Mutating a nanobody against a Bacteroidota hydrolase

The target is a gamma-glutamyl-gamma-aminobutyrate hydrolase family protein from Bacteroidota.

Target sequence: MEDLRIAISMRVTSASGYNEIRDTIARDWSIYLNKVFPKANWLLVPNMGEAVVDYLQKWNINALILTGGDDLGVFVDRDETEKYMFRYAQKQEYPVLGICRGLQAIYTWLGGKVESTDLDFAARHVAKAHDIIYEDKVYLVNSYHNLMLDPFSCPNELEPIAHSVNDNAIEAIRGHRILGFMWHPERYDEPKKWETDVIHEFLNQ

Starting nanobody, numbered sequentially along the chain: EVQLVESGGGVVQPGGSLRLSCVASRIILSKLIMAWYRQTPGNQRDWLATILKSGRTFYADSVKGRFTVSRDNAKNTVYLQMNSLRPEDTALYYCRDNKRRYWGQGTLVTVSS

The two are predicted to dock like this:
């Protein structure tokens, strides 16, 4: 297996009461990565815009994780930085794992539509575990999203591989060197083995 | 070359029943997770029901108890049995595999008095 050097994207936060913008990562990520990839090297990547490409090259990055956070269009610097990261990874054929917002971003950049939903969808998908279908089996996953991937606009490069039981919403996608989940593997007390097996198999390709 | 063909639509009175069929050539439907959707004029497509390769089924709340999805492997056909039809069930109905590789053009169901 090639030595993994993973770039981890960061969300944007603001100081309370004064003008200071921060790049931020949930602590769940460092805990998750240390448990699941104890020998991988990983680097938190600031929202640097186009300059991020030179940064990834300097650090010999060979894999990406695009993390969750605010919707596309909210923080332009993050959107642009992650888009440059994604384009670089596609050109190099490096694996990209998109989590929640990260999958929504990949879906959008490849031509798919991500849509706002109604209150019934939010009740099934926001802050509530729900069942999904993956390879003809049912699994329980967490859920913290209120946007959906429009299944009728799915890009040709992507293939849905998991759906929610209660509304058939797309919950996971694969493509060439792409894997994405609409839920958060990093937010369990213990990583789930079936999920880590899927991710390990993906990254070892 | 692979094509899904829906049929069985038509005009029916409220409270009536219809059975829709989804037939494929050149692909075995029992090896796919299949779903039924409907689209009303000007609206988004609504998911109705899913049938797994194992035969297990799931339904949207709006149709649970009224609609039944099933599969006949000998005929390579997936069905949607629709009972107790209401005017709001008027739509174009179509089947599709969950991996979005195959879908049909749909069959129109009109529920009117």
């Amino acid at each position: 297996m090639e030595d993994l050097r993973i770039a981890i994207s960061m969300r944007v936060t603001s100081a309370s009461g004064y003008n200071e913008i921060r790049d931020t990562i949930a602590r769940d990520w460092s805990i998750y990565l240390n448990k699941v990839f104890p020998k991988a090297n990983w680097l938190l990547v600031p929202n640097m815009g186009e300059a991020v490409v030179d940064y990834l090259q300097k650090w010999n990055i060979n894999a990406l994780i695009l993390t969750g956070g605010d919707d596309l269009g909210v923080f332009v610097d993050r959107d642009e930085t992650e888009k440059y990261m994604f384009r670089y990874a596609q050109k190099q054929e490096y694996p990209v794992l998109g989590i929640c917002r990260g999958l929504q971003a990949i879906y959008t950049w490849l031509g798919g539509k991500v849509e706002s939903t109604d209150l019934d969808f939010a009740a099934r998908h926001v802050a509530k575990a729900h069942d999904i279908i993956y390879e003809d089996k049912v699994y329980l996953v967490n859920s913290y999203h209120n946007l959906m991937l429009d299944p009728f606009s799915c890009p040709n490069e992507l293939e849905p591989i998991a759906h929610s039981v209660n509304d058939n919403a797309i919950e996971a996608i694969r493509g060439h060197r792409i894997l994405g989940f609409m839920w958060h593997p990093e937010r369990y007390d213990e990583p789930k083995k079936w999920e880590t097996d899927v991710i390990h198999e993906f990254l070892n390709q | 070359e692979v094509q899904l063909v829906e049929s069985g639509g038509g005009v029916v009175q409220p409270g009536g029943s219809l059975r829709l069929s989804c037939v494929a050539s050149r692909i075995i439907l029992s090896k796919l997770i299949m779903a039924w959707y409907r689209q009303t004029p000007g609206n988004q497509r609504d998911w109705l029901a899913t049938i797994l390769k194992s035969g297990r089924t799931f339904y949207a709340d709006s149709v649970k108890g009224r609609f039944t999805v099933s599969r006949d492997n000998a005929k390579n056909t997936v069905y949607l049995q629709m009972n107790s039809l209401r005017p709001e069930d008027t739509a174009l109905y179509y089947c599709r595999d969950n991996k979005r590789r195959y879908w049909g053009q749909g069959t129109l169901v009109t529920v009117s008095s």

All structures and binding effects here are model predictions, so experiments might show something different.

The first design changes the binder's CDR3, Asn98 to Asp and Lys99 to Phe. Asn98 lies against the target's His163, hydrogen bonding to it through the backbone and also to target Asn168, while Lys99 forms a salt bridge with target Glu159. The pair is worth a look, because it sharply impairs predicted binding. No reliable pose emerges, and either mutation could be responsible. The starting sequence remains the current lead.

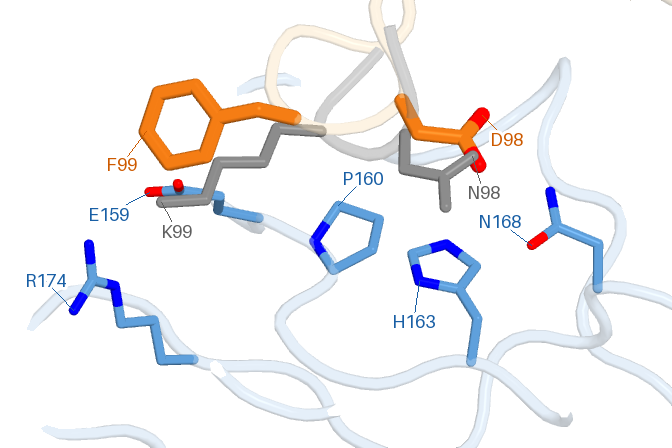
Asn98 to Asp and Lys99 to Phe, overlaid on the earlier pose near Glu159, His163 and Asn168, with old side chains gray, new ones orange and target residues blue. Only one of the repeated predictions is pictured each time, with dashes for its possible hydrogen bonds; the description keeps to bonds found in a majority of the models.

Next come Leu52 to His in CDR2 and Asn98 to Leu. Leu52 rests on the target's Ile133 and Asp136, and Asn98 bonds to His163 and Asn168. Built from the current lead, this variant is predicted to be a far weaker binder. Its placement is uncertain, though swapping a hydrophobic contact for a polar one and a polar contact for a hydrophobic one could hurt at both sites.

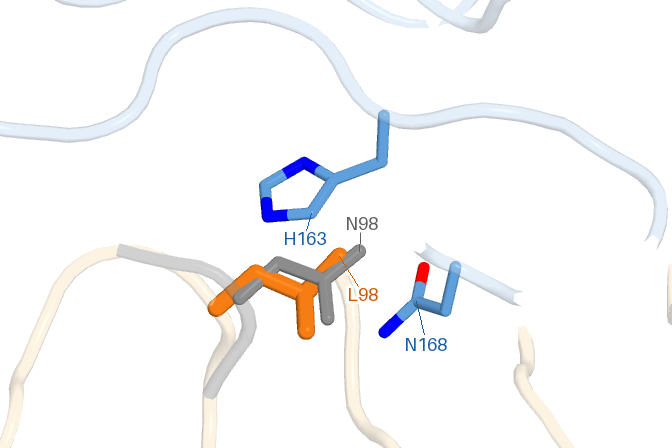
Asn98 to Leu, overlaid on the earlier pose beside target His163 and Asn168.

Another design pairs Ile33 to Val in CDR1 with Asn98 to Val. Ile33 only grazes the target's Ile133 and Asp136, while Asn98 has its bonds to His163 and Asn168. The binder is now expected to bind much less readily. Again there is no dependable pose. Valine's side chain cannot hydrogen bond, which makes position 98 a suspect, but the mutations aren't separated.

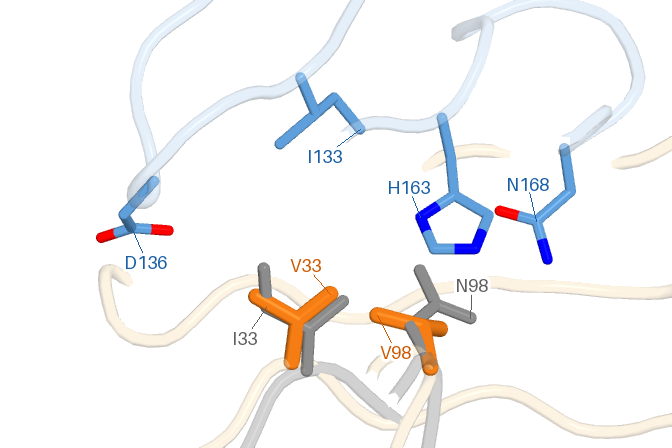
Ile33 to Val and Asn98 to Val, with target Ile133, Asp136, His163 and Asn168.

Lys99 to Arg alters the salt-bridge partner of the target's Glu159. Carrying it, the binder is about level with the current lead in predicted binding. Arginine keeps both the packing and the salt bridge, so the long positive side chains seem interchangeable here. The lead keeps lysine.

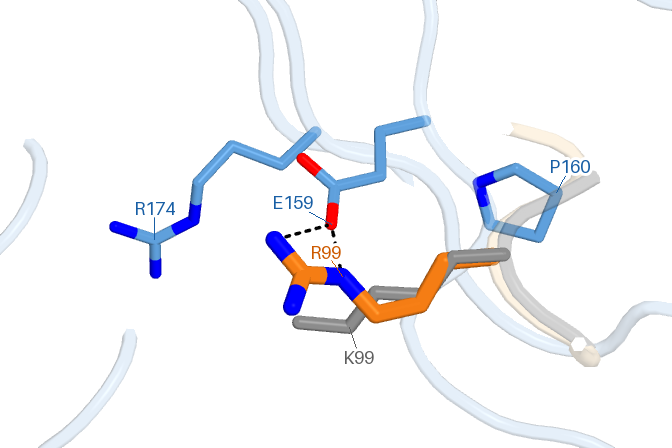
Lys99 to Arg near target Glu159, Pro160 and Arg174.

Lys53 to Glu in CDR2 arrives with Arg100 to Phe in CDR3. Lys53 leans on target Asp136 and makes a backbone hydrogen bond to it. Arg100 contacts target Cys154 and Pro160 and bonds to the backbone of Pro155, Asn156 and Leu158. Together the mutations appear to impair modelled binding badly. Glu53 hardly reaches Asp136, Phe100 settles on target Pro151 and Ile170, and the binder's Arg96 loses its bond to the Pro151 backbone. Repulsion between Glu53 and Asp136 is plausible, although Phe100 may contribute.

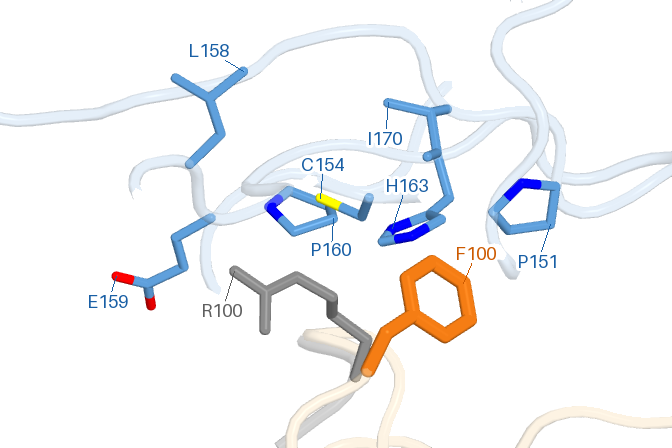
Arg100 to Phe, with target Pro151, Cys154, Pro160 and Ile170.

The next design has Ser54 to Lys in CDR2 and Lys99 to Ser. Ser54 makes a backbone hydrogen bond to target Asp136, and Lys99 pairs with Glu159. This combination deserves a look, because it improves predicted binding, and it becomes the current lead. Lys54 keeps the backbone bond, Ser99 still touches Glu159, and the binder's Arg96 gains packing on target Pro151. The salt bridge is evidently dispensable. Positive charge near Asp136 might help, but neither mutation can be credited alone.

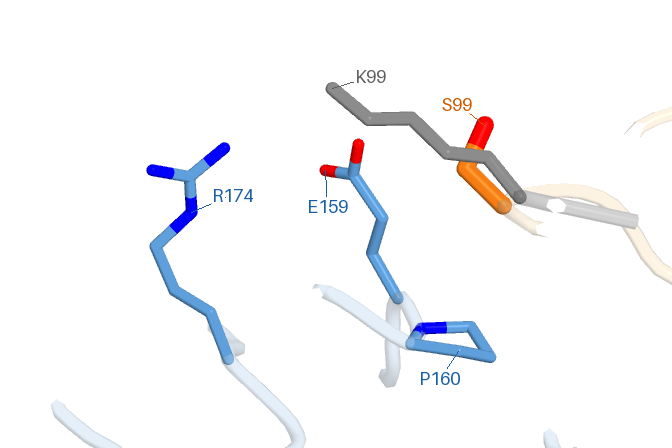
Lys99 to Ser near target Glu159, Pro160 and Arg174.

Ile33 to Leu reshapes the CDR1 residue that brushes the target's Ile133 and Asp136. Made from the new lead, the variant is the weaker binder in the prediction and is dropped. Leucine makes the same faint contacts, so they don't explain the loss. Isoleucine's branching may help support the neighbouring loops.

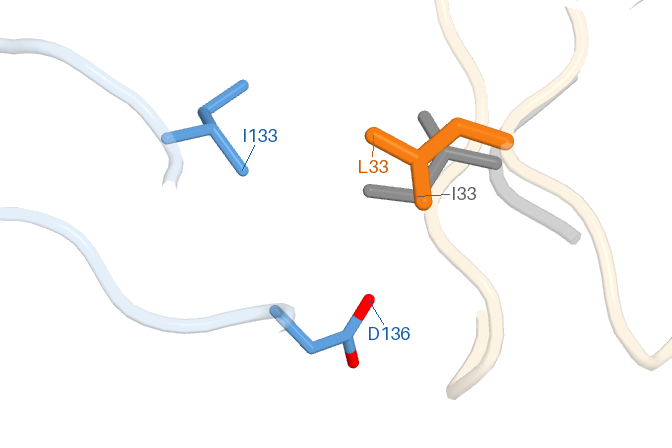
Ile33 to Leu beside target Ile133 and Asp136.

Asn98 to Asp, now alone, changes the partner of the target's His163 and Asn168. With it, the binder is predicted to engage the target far less readily. Asp98 still touches His163 and bonds to Asn168, but the backbone bond to His163 disappears. The binder's Thr50 also loses a hydrogen bond to Asn168, and Arg96 its packing on Pro151. Aspartate has nearly the same shape, so the likely trouble is its charge, or that its side chain cannot donate a hydrogen bond.

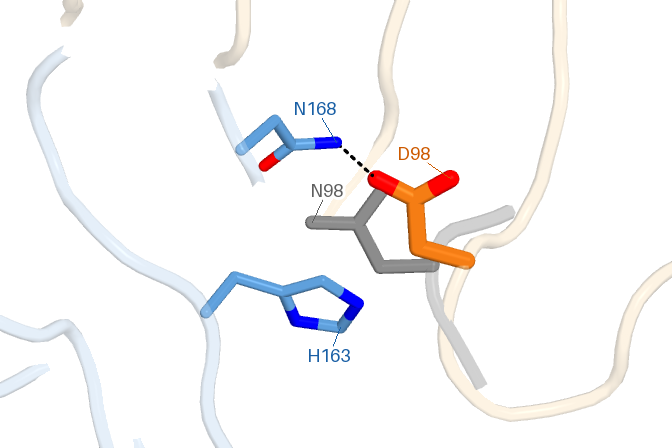
Asn98 to Asp with target His163 and Asn168.

Arg96 to Gln replaces a CDR3 residue that lies on target Pro151 and Phe152 and bonds to the Pro151 backbone. Relative to the current lead, predicted binding is essentially unchanged. Glutamine only skims both residues, suggesting that arginine's contacts add little net benefit. The lead stays as it is.

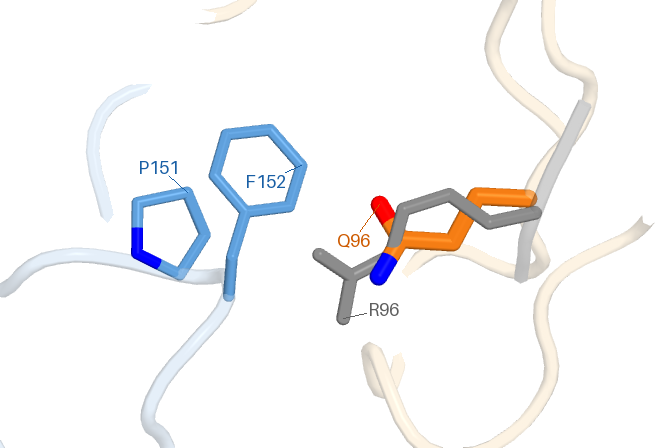
Arg96 to Gln beside target Pro151 and Phe152.

Leu52 to Arg changes the side chain resting on the target's Ile133 and Asp136. It appears to weaken computed binding severely, and no convincing pose remains. Although a positive charge looks attractive beside Asp136, the contact with Ile133 probably needs a compact hydrophobic group.

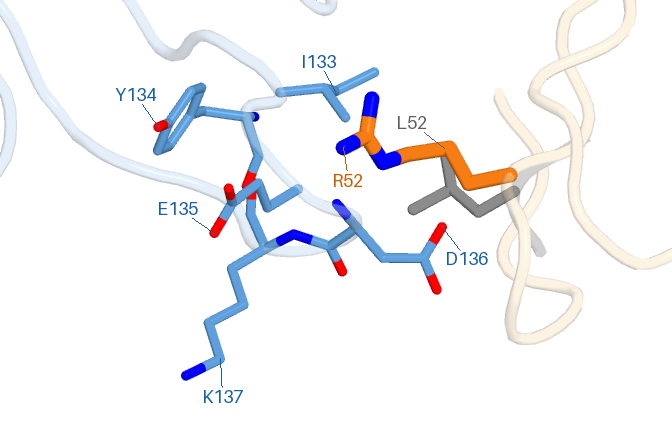
Leu52 to Arg, overlaid on the earlier pose near target Ile133, Glu135 and Asp136.

Asn98 to Trp puts a large ring where the amide meets target His163 and Asn168. It is instructive because it greatly impairs predicted binding. Tryptophan contacts the target's Ile133, Ala162 and His163, but the position's hydrogen bonds vanish, as does Arg96's packing on Pro151. Extra surface apparently cannot replace a close polar fit.

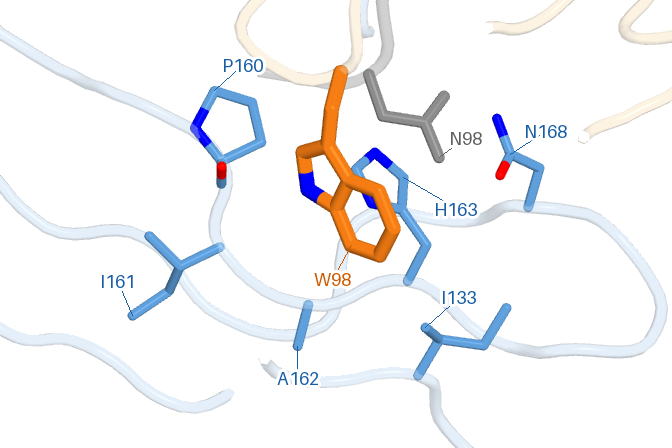
Asn98 to Trp among target Ile133, Ala162, His163 and Asn168.

Arg100 to Gly removes a side chain that reached the target in the starting design but has no lasting contact in the current lead. The resulting variant is predicted to be the stronger binder and takes over as lead. Glycine makes no lasting contact either, so any benefit is presumably indirect, perhaps from letting CDR3 adopt a more comfortable turn.

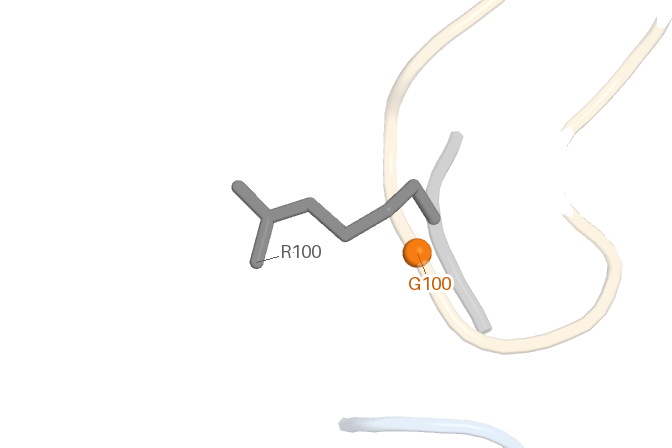
Arg100 to Gly, with no target residue close enough to draw.

Lys53 to Arg is then combined with Asn98 to Met. Lys53 sits on target Asp136 with its backbone bond, and Asn98 bonds to His163 and Asn168. The binder is now expected to bind less readily, so neither is kept. Arg53 adds a salt bridge to Asp136, while Met98 merely rests on His163. The binder's Thr50 loses its bond to Asn168, and its Arg101 loses one to the target's Asn156 backbone. The lost bonds likely outweigh the salt bridge, whose own value is untested.

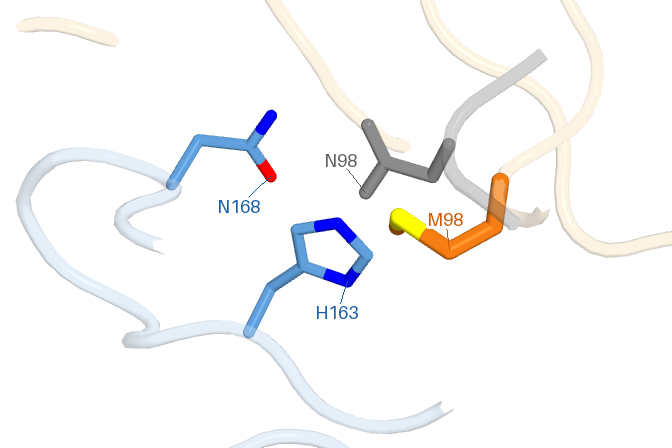
Asn98 to Met with target His163 and Asn168.

Thr50 to Gln lengthens a CDR2 residue that hydrogen bonds to target Asn168. Carrying it, the binder falls far behind the current lead in predicted binding. Glutamine still bonds to Asn168, so the contacts don't account for the drop. The space may only suit a short side chain.

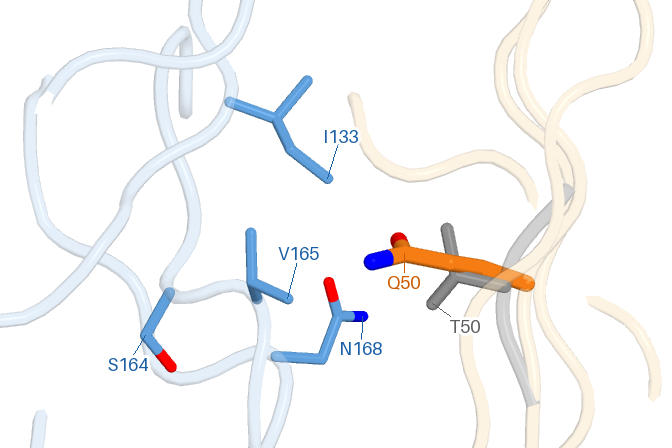
Thr50 to Gln near target Ile133, Ser164, Val165 and Asn168.

Thr50 to Glu comes together with Leu52 to Tyr, changing the partner of target Asn168 and the residue lying on Ile133 and Asp136. The pair appears to impair modelled binding heavily, leaving no trustworthy pose. Both replacements are larger, so crowding would fit the earlier results at these positions, but the blame can't be divided.

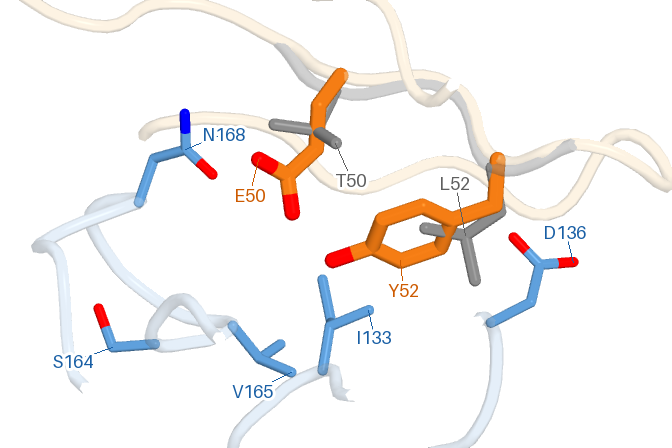
Thr50 to Glu and Leu52 to Tyr, overlaid on the earlier pose near target Ile133, Asp136 and Asn168.

Arg56 to Lys affects a CDR2 residue in glancing contact with target Val138. It is worth noting because it doesn't appreciably move predicted binding. Lysine keeps the charge and the light touch, as might be expected at the interface's edge. The lead retains arginine.

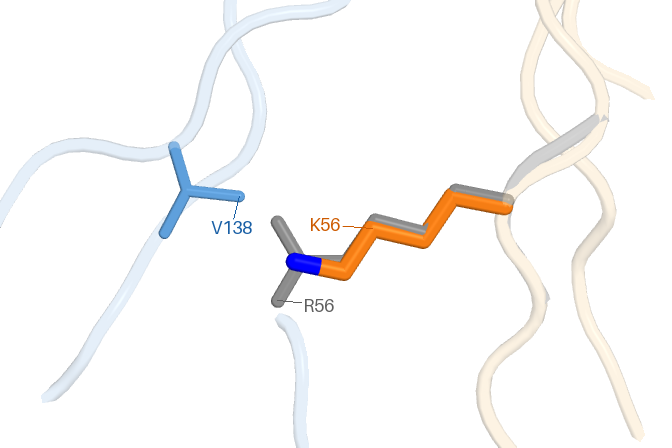
Arg56 to Lys beside target Val138.

Leu32 to Tyr changes a CDR1 residue with no persistent target contact. Built from the current lead, this variant is the stronger predicted binder and is kept. Tyrosine has no persistent contact either, and the binder's Arg96 stops packing on target Pro151. The contacts don't explain the gain, though the ring might steady the binder's own loops.

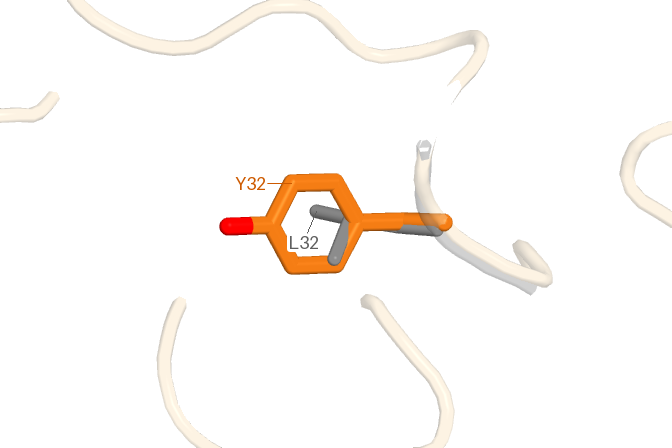
Leu32 to Tyr, with no target residue near enough to draw.

That makes the best design the one carrying Leu32 to Tyr, Ser54 to Lys, Lys99 to Ser and Arg100 to Gly. It has a confidently modelled interface and is predicted to bind far better than the start.

Final sequence: EVQLVESGGGVVQPGGSLRLSCVASRIILSKYIMAWYRQTPGNQRDWLATILKKGRTFYADSVKGRFTVSRDNAKNTVYLQMNSLRPEDTALYYCRDNSGRYWGQGTLVTVSS

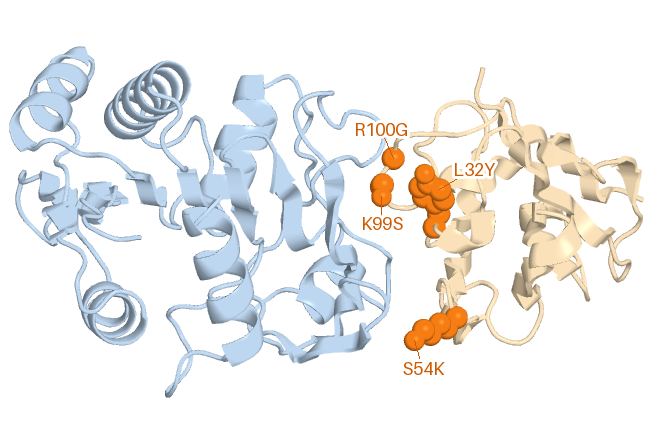
The final complex, with the target pale blue, the binder pale orange and the mutated side chains as orange spheres.

For this target, the predictions favor a close polar fit around its His163 and Asn168, supplied by the binder's Asn98 and short Thr50, with Tyr37 also bonding to Asn168. They favor a compact hydrophobic Leu52 against target Ile133, and backbone bonds from binder positions 53 and 54 to Asp136, with lysine at both in the best design. The binder's Tyr37, Arg45 and Trp103 cover target Phe152, Trp47 lies along Asn166 to Asn168, and Phe58 meets Ile133 and Val165, though none of these was varied.

Binder positions 56, 96 and 99 look more forgiving, and the models prefer Tyr32, Ile33 and Gly100 despite little or no direct contact. They argue against replacing Asn98, enlarging position 50, putting bulky or charged groups at 52 and, more tentatively, placing an acid beside the target's Asp136.